User: The target is a DRTGG domain-containing protein from Desulfarculus sp.: MTLHQIVGHLEAEVLAYPEGLDRVVTHAQGSDLMSDVLAFSHPNCLLITGLANHQVIRTAEVAGLLGVVVVRSKRPAEAVILLAQECEVPLLSTRLGMFDACGTLFTHGIRGMSDLARPSHK

The starting minibinder is: SRVVRKLRGILRELRVAERELRRNGNPDAEDLIVYALYARILSAEVRRDRSDPALRREARRLIRRILAILEQFRGLDAEFDRIYDEVVAQ

Predicted structure:
Amino acid sequence: MTLHQIVGHLEAEVLAYPEGLDRVVTHAQGSDLMSDVLAFSHPNCLLITGLANHQVIRTAEVAGLLGVVVVRSKRPAEAVILLAQECEVPLLSTRLGMFDACGTLFTHGIRGMSDLARPSHK
Amino acid sequence: SRVVRKLRGILRELRVAERELRRNGNPDAEDLIVYALYARILSAEVRRDRSDPALRREARRLIRRILAILEQFRGLDAEFDRIYDEVVAQ
């Protein structure tokens, strides 16, 4: 499933880096703990989060995430949107809450992180 | 390049962490774990990427500084301790 299709399923607004919307997503995680994202992320996953700060974008870049979805129609500051564009991180916003956004993607075949190899945190 | 941009981004985050840790003597476990994970990632990238010697030296100096600050918080959280000790052993 491409990020372009995910935009449709989540009724999302594309805030940054629309150039990455052809990226294929197979896995996703919902988290507001960047320590978990850093420890448990896989390079080919999408992050769904309630956070809209610069640390989210930096974590996505460092972890090699395919993109970030901010829930509950949160609007990151312009500086965060510009950072996402600069870091080549697709940044989406949805009106859905985290559980609804995660559930919507799961029903369309996106898997959670539990199907992947053990995190490298140990 | 994309690799250089990633390294500079981690460096920026660790410099912010350094300032916050010096200001706040009671960091929570989440912050400590995040800072230690960034240090681990930066250490791994510095060993792998030899394209910019000046950036590598800057990164090594920052890793040493952040680890020295983080040492005083060992014992507060088992996950932080494991990650910290892993970075020191590298």
């Amino acid at each position: 499933m491409t990020l372009h299709q995910i935009v449709g399923h989540l009724e999302a607004e594309v805030l940054a880096y629309p150039e990455g919307l052809d990226r294929v997503v197979t896995h996703a995680q919902g988290s507001d703990l960047m320590s978990d994202v850093l420890a448990f992320s896989h390079p080919n996953c999408l992050l769904i989060t309630g956070l809209a700060n610069h640390q989210v974008i930096r974590t996505a870049e460092v972890a090699g995430l395919l993109g970030v979805v901010v829930v509950r129609s949160k609007r990151p500051a312009e500086a965060v949107i510009l950072l996402a564009q600069e870091c080549e991180v697709p940044l989406l916003s949805t009106r859905l809450g985290m559980f609804d956004a995660c559930g919507t993607l799961f029903t369309h075949g996106i898997r959670g992180m539990s199907d992947l190899a053990r995190p490298s945190h140990k | 390049s994309r690799v250089v941009r990633k390294l500079r981004g981690i460096l920026r985050e660790l410099r912010v962490a350094e300032r916050e840790l010096r200001r706040n003597g009671n960091p929570d476990a989440e912050d400590l774990i995040v800072y230690a994970l960034y240090a681990r990632i930066l250490s791994a990238e510095v060993r792998r990427d030899r394209s910019d010697p000046a950036l590598r030296r800057e990164a090594r100096r920052l890793i040493r500084r952040i680890l020295a600050i983080l040492e005083q918080f060992r014992g507060l959280d088992a996950e932080f301790d494991r990650i910290y000790d892993e970075v020191v052993a590298q």

Model: All structures and effects on binding here are inferred from computer predictions, not measured.

User: Do R2->A and A44->E hurt or help binding?

Model: They help greatly, by prediction, and give the new template. Neither position touches the target steadily, before or after. The binder shifts, bringing its E13 against target E61 and C87 and its L14 against target V62, while its K6 leaves V62. Any benefit seems indirect.

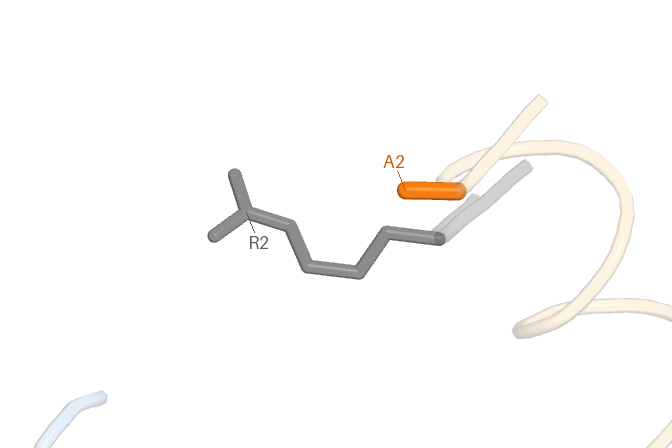
R2->A, with no target residue nearby; close-ups show old side chains gray, new ones orange and target residues blue. These views use one predicted model apiece and draw its polar contacts as dashes; some don't hold up in repeat predictions, and the text doesn't count them.

User: What's the verdict on E30->A with R40->M?

Model: Very unfavourable, with much weaker predicted binding. Binder E30 hydrogen-bonds to the backbone of target M34 and S35 and to the S35 side chain, while R40 has no steady contact. The variant cannot be placed reliably, plausibly because alanine cannot make those bonds.

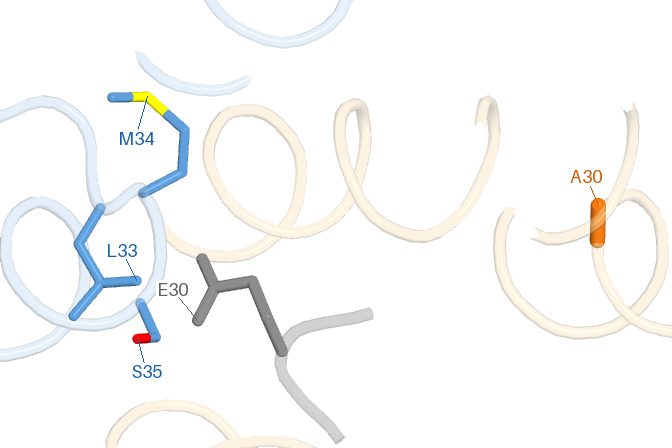
E30->A beside target L33, M34 and S35.

User: Which way do I33->A and E44->A shift affinity?

Model: Downward, in the model. Binder I33 rests on target S35, which alanine hardly reaches. Position 44 stays out of contact, yet the first round's new contacts disappear. Either replacement could be responsible.

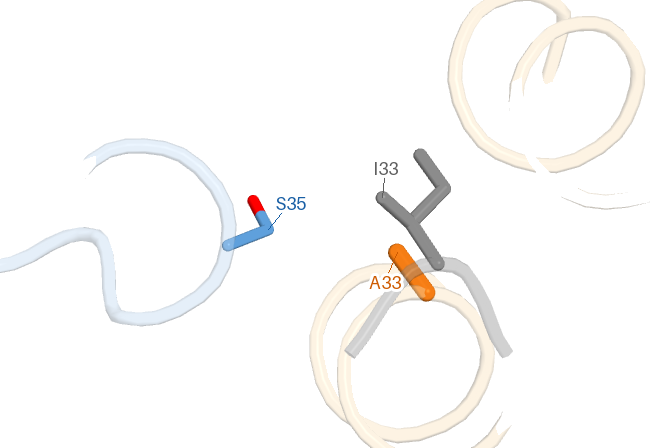
I33->A beside target S35.

User: Do L14->N and A17->Y help or hurt?

Model: They are predicted to hurt badly. Binder L14 covers target V62, while asparagine makes no lasting contact. Tyrosine lies against target R58, as alanine does. Losing greasy cover for valine may matter, though the whole binder also moves.

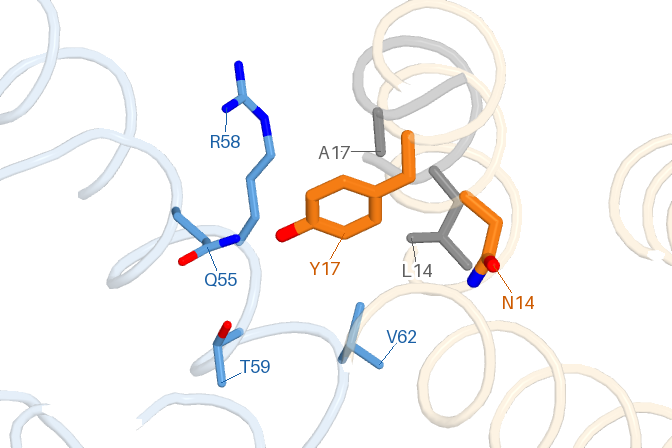
L14->N and A17->Y near target Q55, R58, T59 and V62.

User: Your verdict on V34->L, E44->A and Q72->R?

Model: Strongly unfavourable for modelled binding. Leucine keeps valine's contacts with target M34, S35 and L38 and adds Q55, but the binder shifts and its L14 leaves target V62. Positions 44 and 72 remain out of contact. Extra bulk or the loss of E44 might explain it.

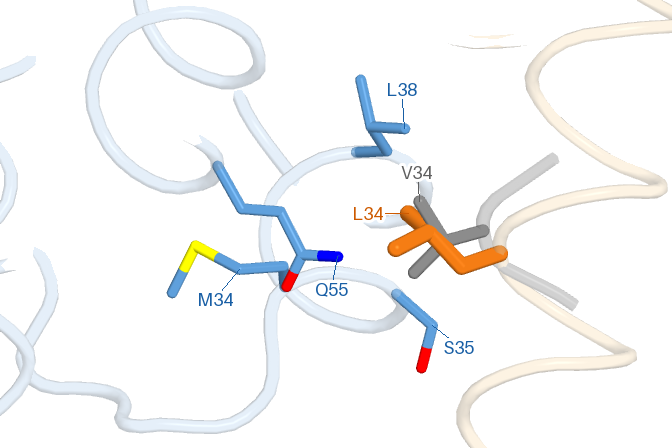
V34->L among target M34, S35, L38 and Q55.

User: Where does affinity go with E45->A and E79->Q?

Model: Sharply down, as computed. Neither glutamate contacts the target steadily, and of the new residues only Q79 grazes it, at A39. Binder E13 trades target E61 and C87 for a salt bridge with R58, and binder L14 loses target V62. These contacts don't readily explain so large a drop.

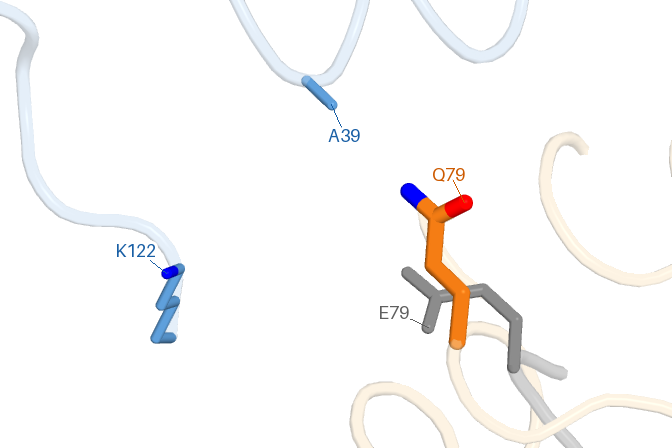
E79->Q near target A39 and K122.

User: Do K6->R, L37->F and E45->A hurt or help?

Model: They help predicted binding, and the template takes all three. Unlike lysine in the previous template, R6 hydrogen-bonds to the backbone of target E61 and V62. On the binder's second helix, L37 meets target S35 and L38, whereas F37 meets L38 and A39, a greasy patch that may suit its broad ring. Position 45 stays out of contact, and binder E13 gains a salt bridge with target R58. No replacement earns the credit alone.

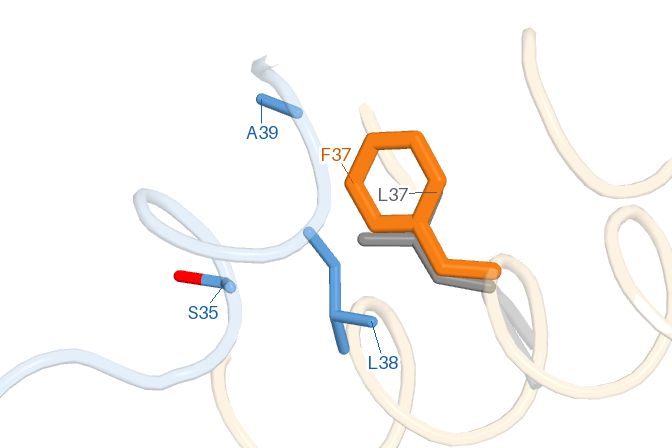
L37->F beside target S35, L38 and A39.

User: How do you judge E13->D with A59->G?

Model: Favourably: modelled binding improves, and both enter the template. On the binder's first helix, aspartate keeps the salt bridge to target R58 but drops glutamate's contacts with E61 and C87. The shorter acid may pair with arginine while crowding the target's own acid less. Position 59 stays off the interface. As the binder shifts, its I10 gains target R58 and its R6 swaps the backbone bonds for packing against target E61.

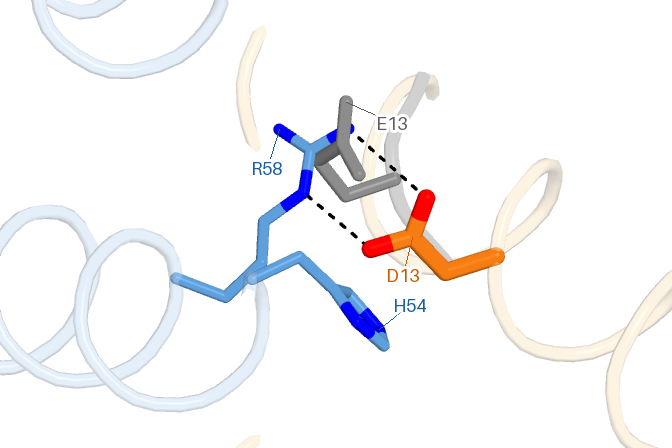
E13->D near target H54 and R58.

User: In which direction do L11->T and A78->P move affinity?

Model: Neither; predicted affinity is about the same. Both positions lack steady target contacts before and after, and the template stands.

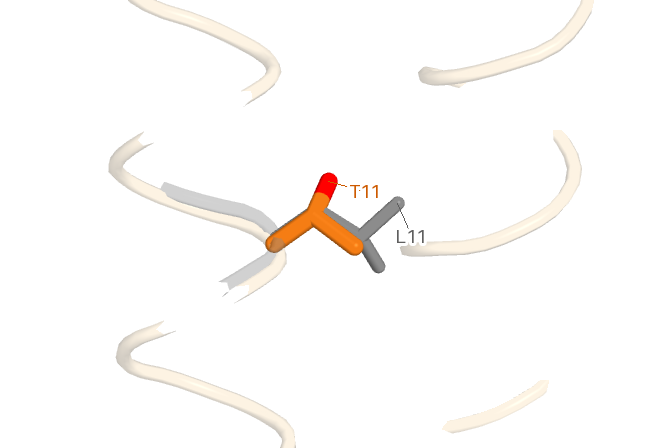
L11->T, with no target residue nearby.

User: Do I10->K and Y38->L help or hurt?

Model: They hurt severely, by prediction. Binder I10 sits against target R58 and V62, whereas lysine only brushes E61 and V62. Binder Y38 touches target L38, R58, T59 and V62 and hydrogen-bonds to T59 and the Q55 backbone. Leucine, with no hydroxyl, keeps only the L38 and V62 packing. Both losses probably contribute.

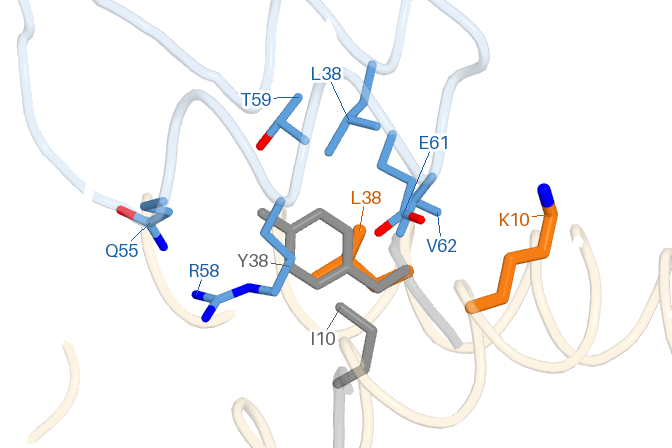
I10->K and Y38->L among target L38, Q55, R58, T59, E61 and V62.

User: What's the verdict on R15->E, G25->P and R74->K?

Model: Unfavourable, with weaker computed binding. None of these positions contacts the target, but the binder shifts: its I10 leaves target R58 and its D13 nears the like-charged target E61. Proline might strain the loop at 25, though the contacts identify no cause.

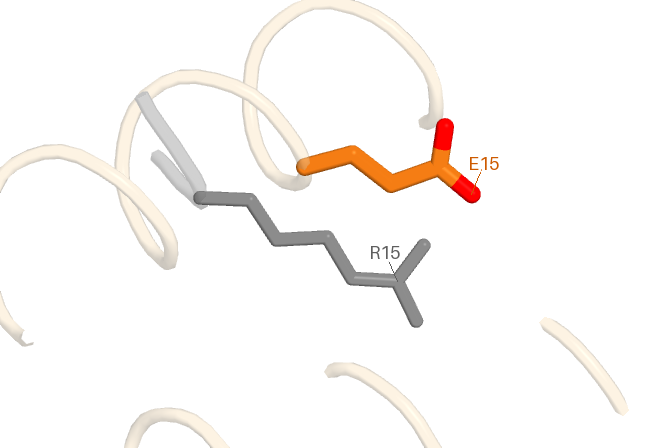
R15->E, with no target residue nearby.

User: Which way does affinity move with D13->E and E44->V?

Model: Downward, the model suggests. Glutamate still touches target R58 but loses aspartate's salt bridge and meets target E61. That fits a preference for the shorter acid. However, this is also another decline with E44 replaced, although position 44 again makes no steady contact.

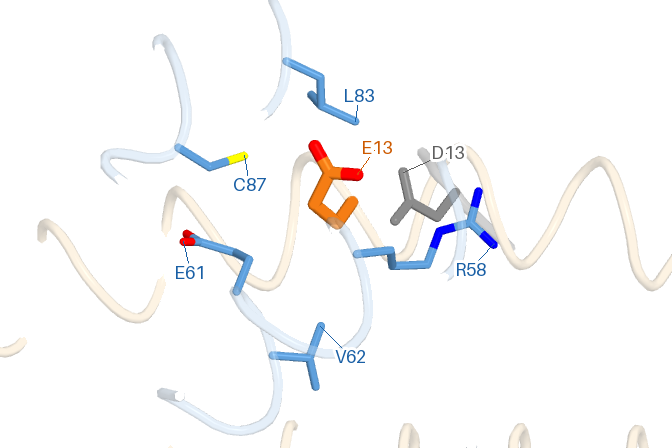
D13->E near target R58, E61, V62, L83 and C87.

User: Do V3->G and F73->Y hurt or help?

Model: They are expected to hurt greatly. Neither position contacts the target, yet the binder moves and its I10 loses target R58 and V62. Glycine may loosen the first helix, or tyrosine's hydroxyl may disturb the binder's own packing.

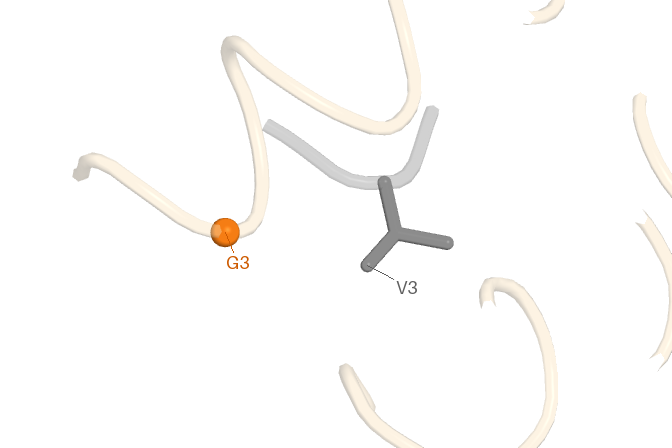
V3->G, with no target residue nearby.

User: And the verdict on E30->L with D31->Q?

Model: Unfavourable; predicted binding weakens. Glutamine preserves aspartate's hydrogen bond to target Q55. Leucine still touches target L33 but forfeits glutamate's bonds to M34 and S35. Together with the alanine round, this suggests that this end of a target helix wants a hydrogen-bond acceptor.

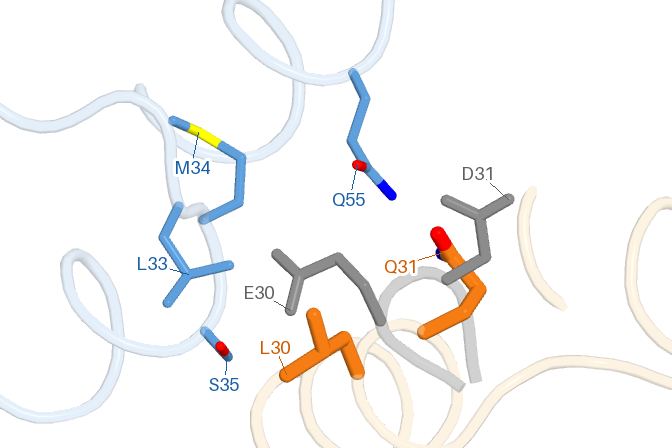
E30->L and D31->Q near target L33, M34, S35 and Q55.

User: How do D49->Y, I69->A and Q72->P shift affinity?

Model: Steeply downward, as modelled. All three stay clear of the target, and binder I10 loses target V62. The contacts explain little, but proline and a smaller greasy side chain could both destabilize the binder's third helix.

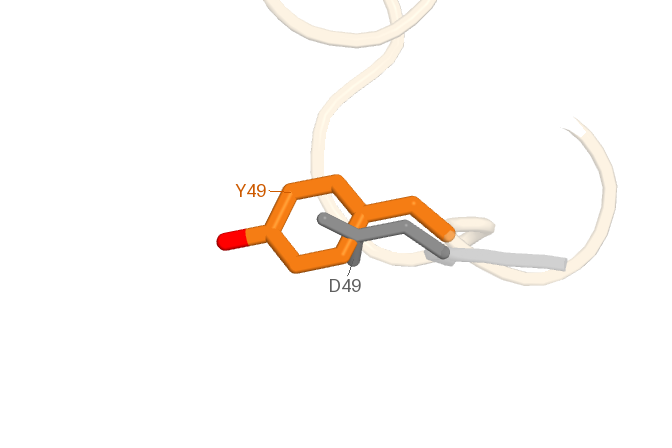
D49->Y, with no target residue nearby.

User: Do D13->N, Y38->R and R82->N help or hurt?

Model: They hurt heavily, by prediction, and no dependable arrangement emerges. Asparagine lacks the charge D13 uses to pair with target R58. Arginine at 38 would replace the ring and hydroxyl with a positive charge near that same R58. Binder R82 has no steady contact, so the other two are likelier causes.

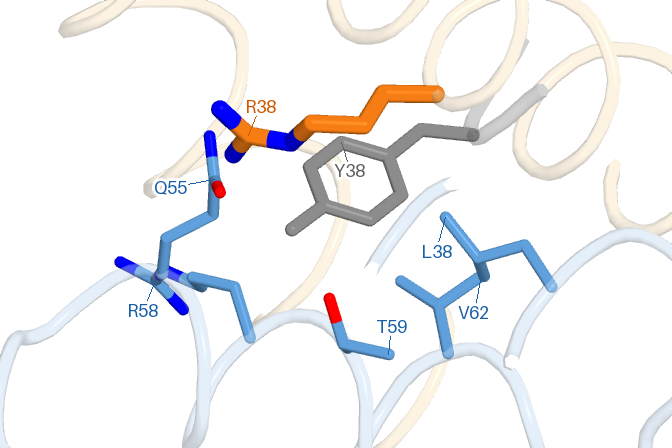
Y38->R near target L38, Q55, R58, T59 and V62.

User: Which design comes out best, and what does this target want?

Model: The best carries R2->A, K6->R, E13->D, L37->F, A44->E, E45->A and A59->G, and is predicted to bind far better than the start, with a confidently modelled interface: SAVVRRLRGILRDLRVAERELRRNGNPDAEDLIVYAFYARILSEAVRRDRSDPALRREGRRLIRRILAILEQFRGLDAEFDRIYDEVVAQ

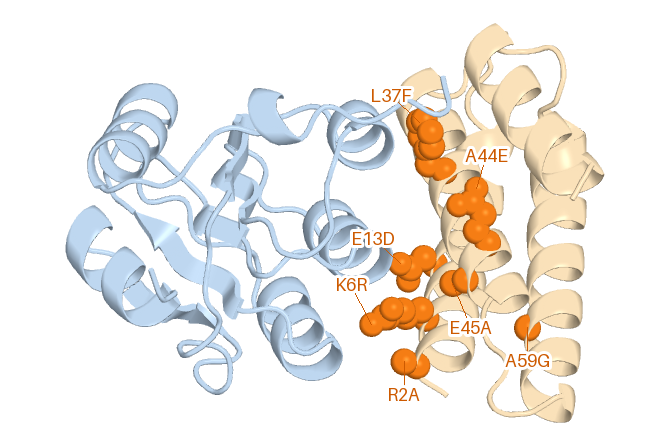
The final complex, target pale blue and binder pale orange, with side chains that differ from the start as orange spheres.

The predictions favor an interface carried by the binder's first two helices, though every round combines replacements, so individual preferences are inferences. Around target L38 and V62 they favor greasy side chains: binder I10, V34, F37, I41 and L42, with I33 against target S35. Binder Y38 adds both a ring for packing and hydrogen bonds to target Q55 and T59.

Among polar contacts, they favor E30 accepting hydrogen bonds from target M34 and S35, a short acid at 13 for target R58, and arginine at 6 beside target E61. Binder D31 bonds to target Q55, as glutamine also can.

They disfavor nonpolar residues at 30, polar or charged ones at 10 and 14, and replacing Y38 with leucine or arginine. Away from the interface, they argue for keeping E44 and for caution with changes that could loosen the binder's helices.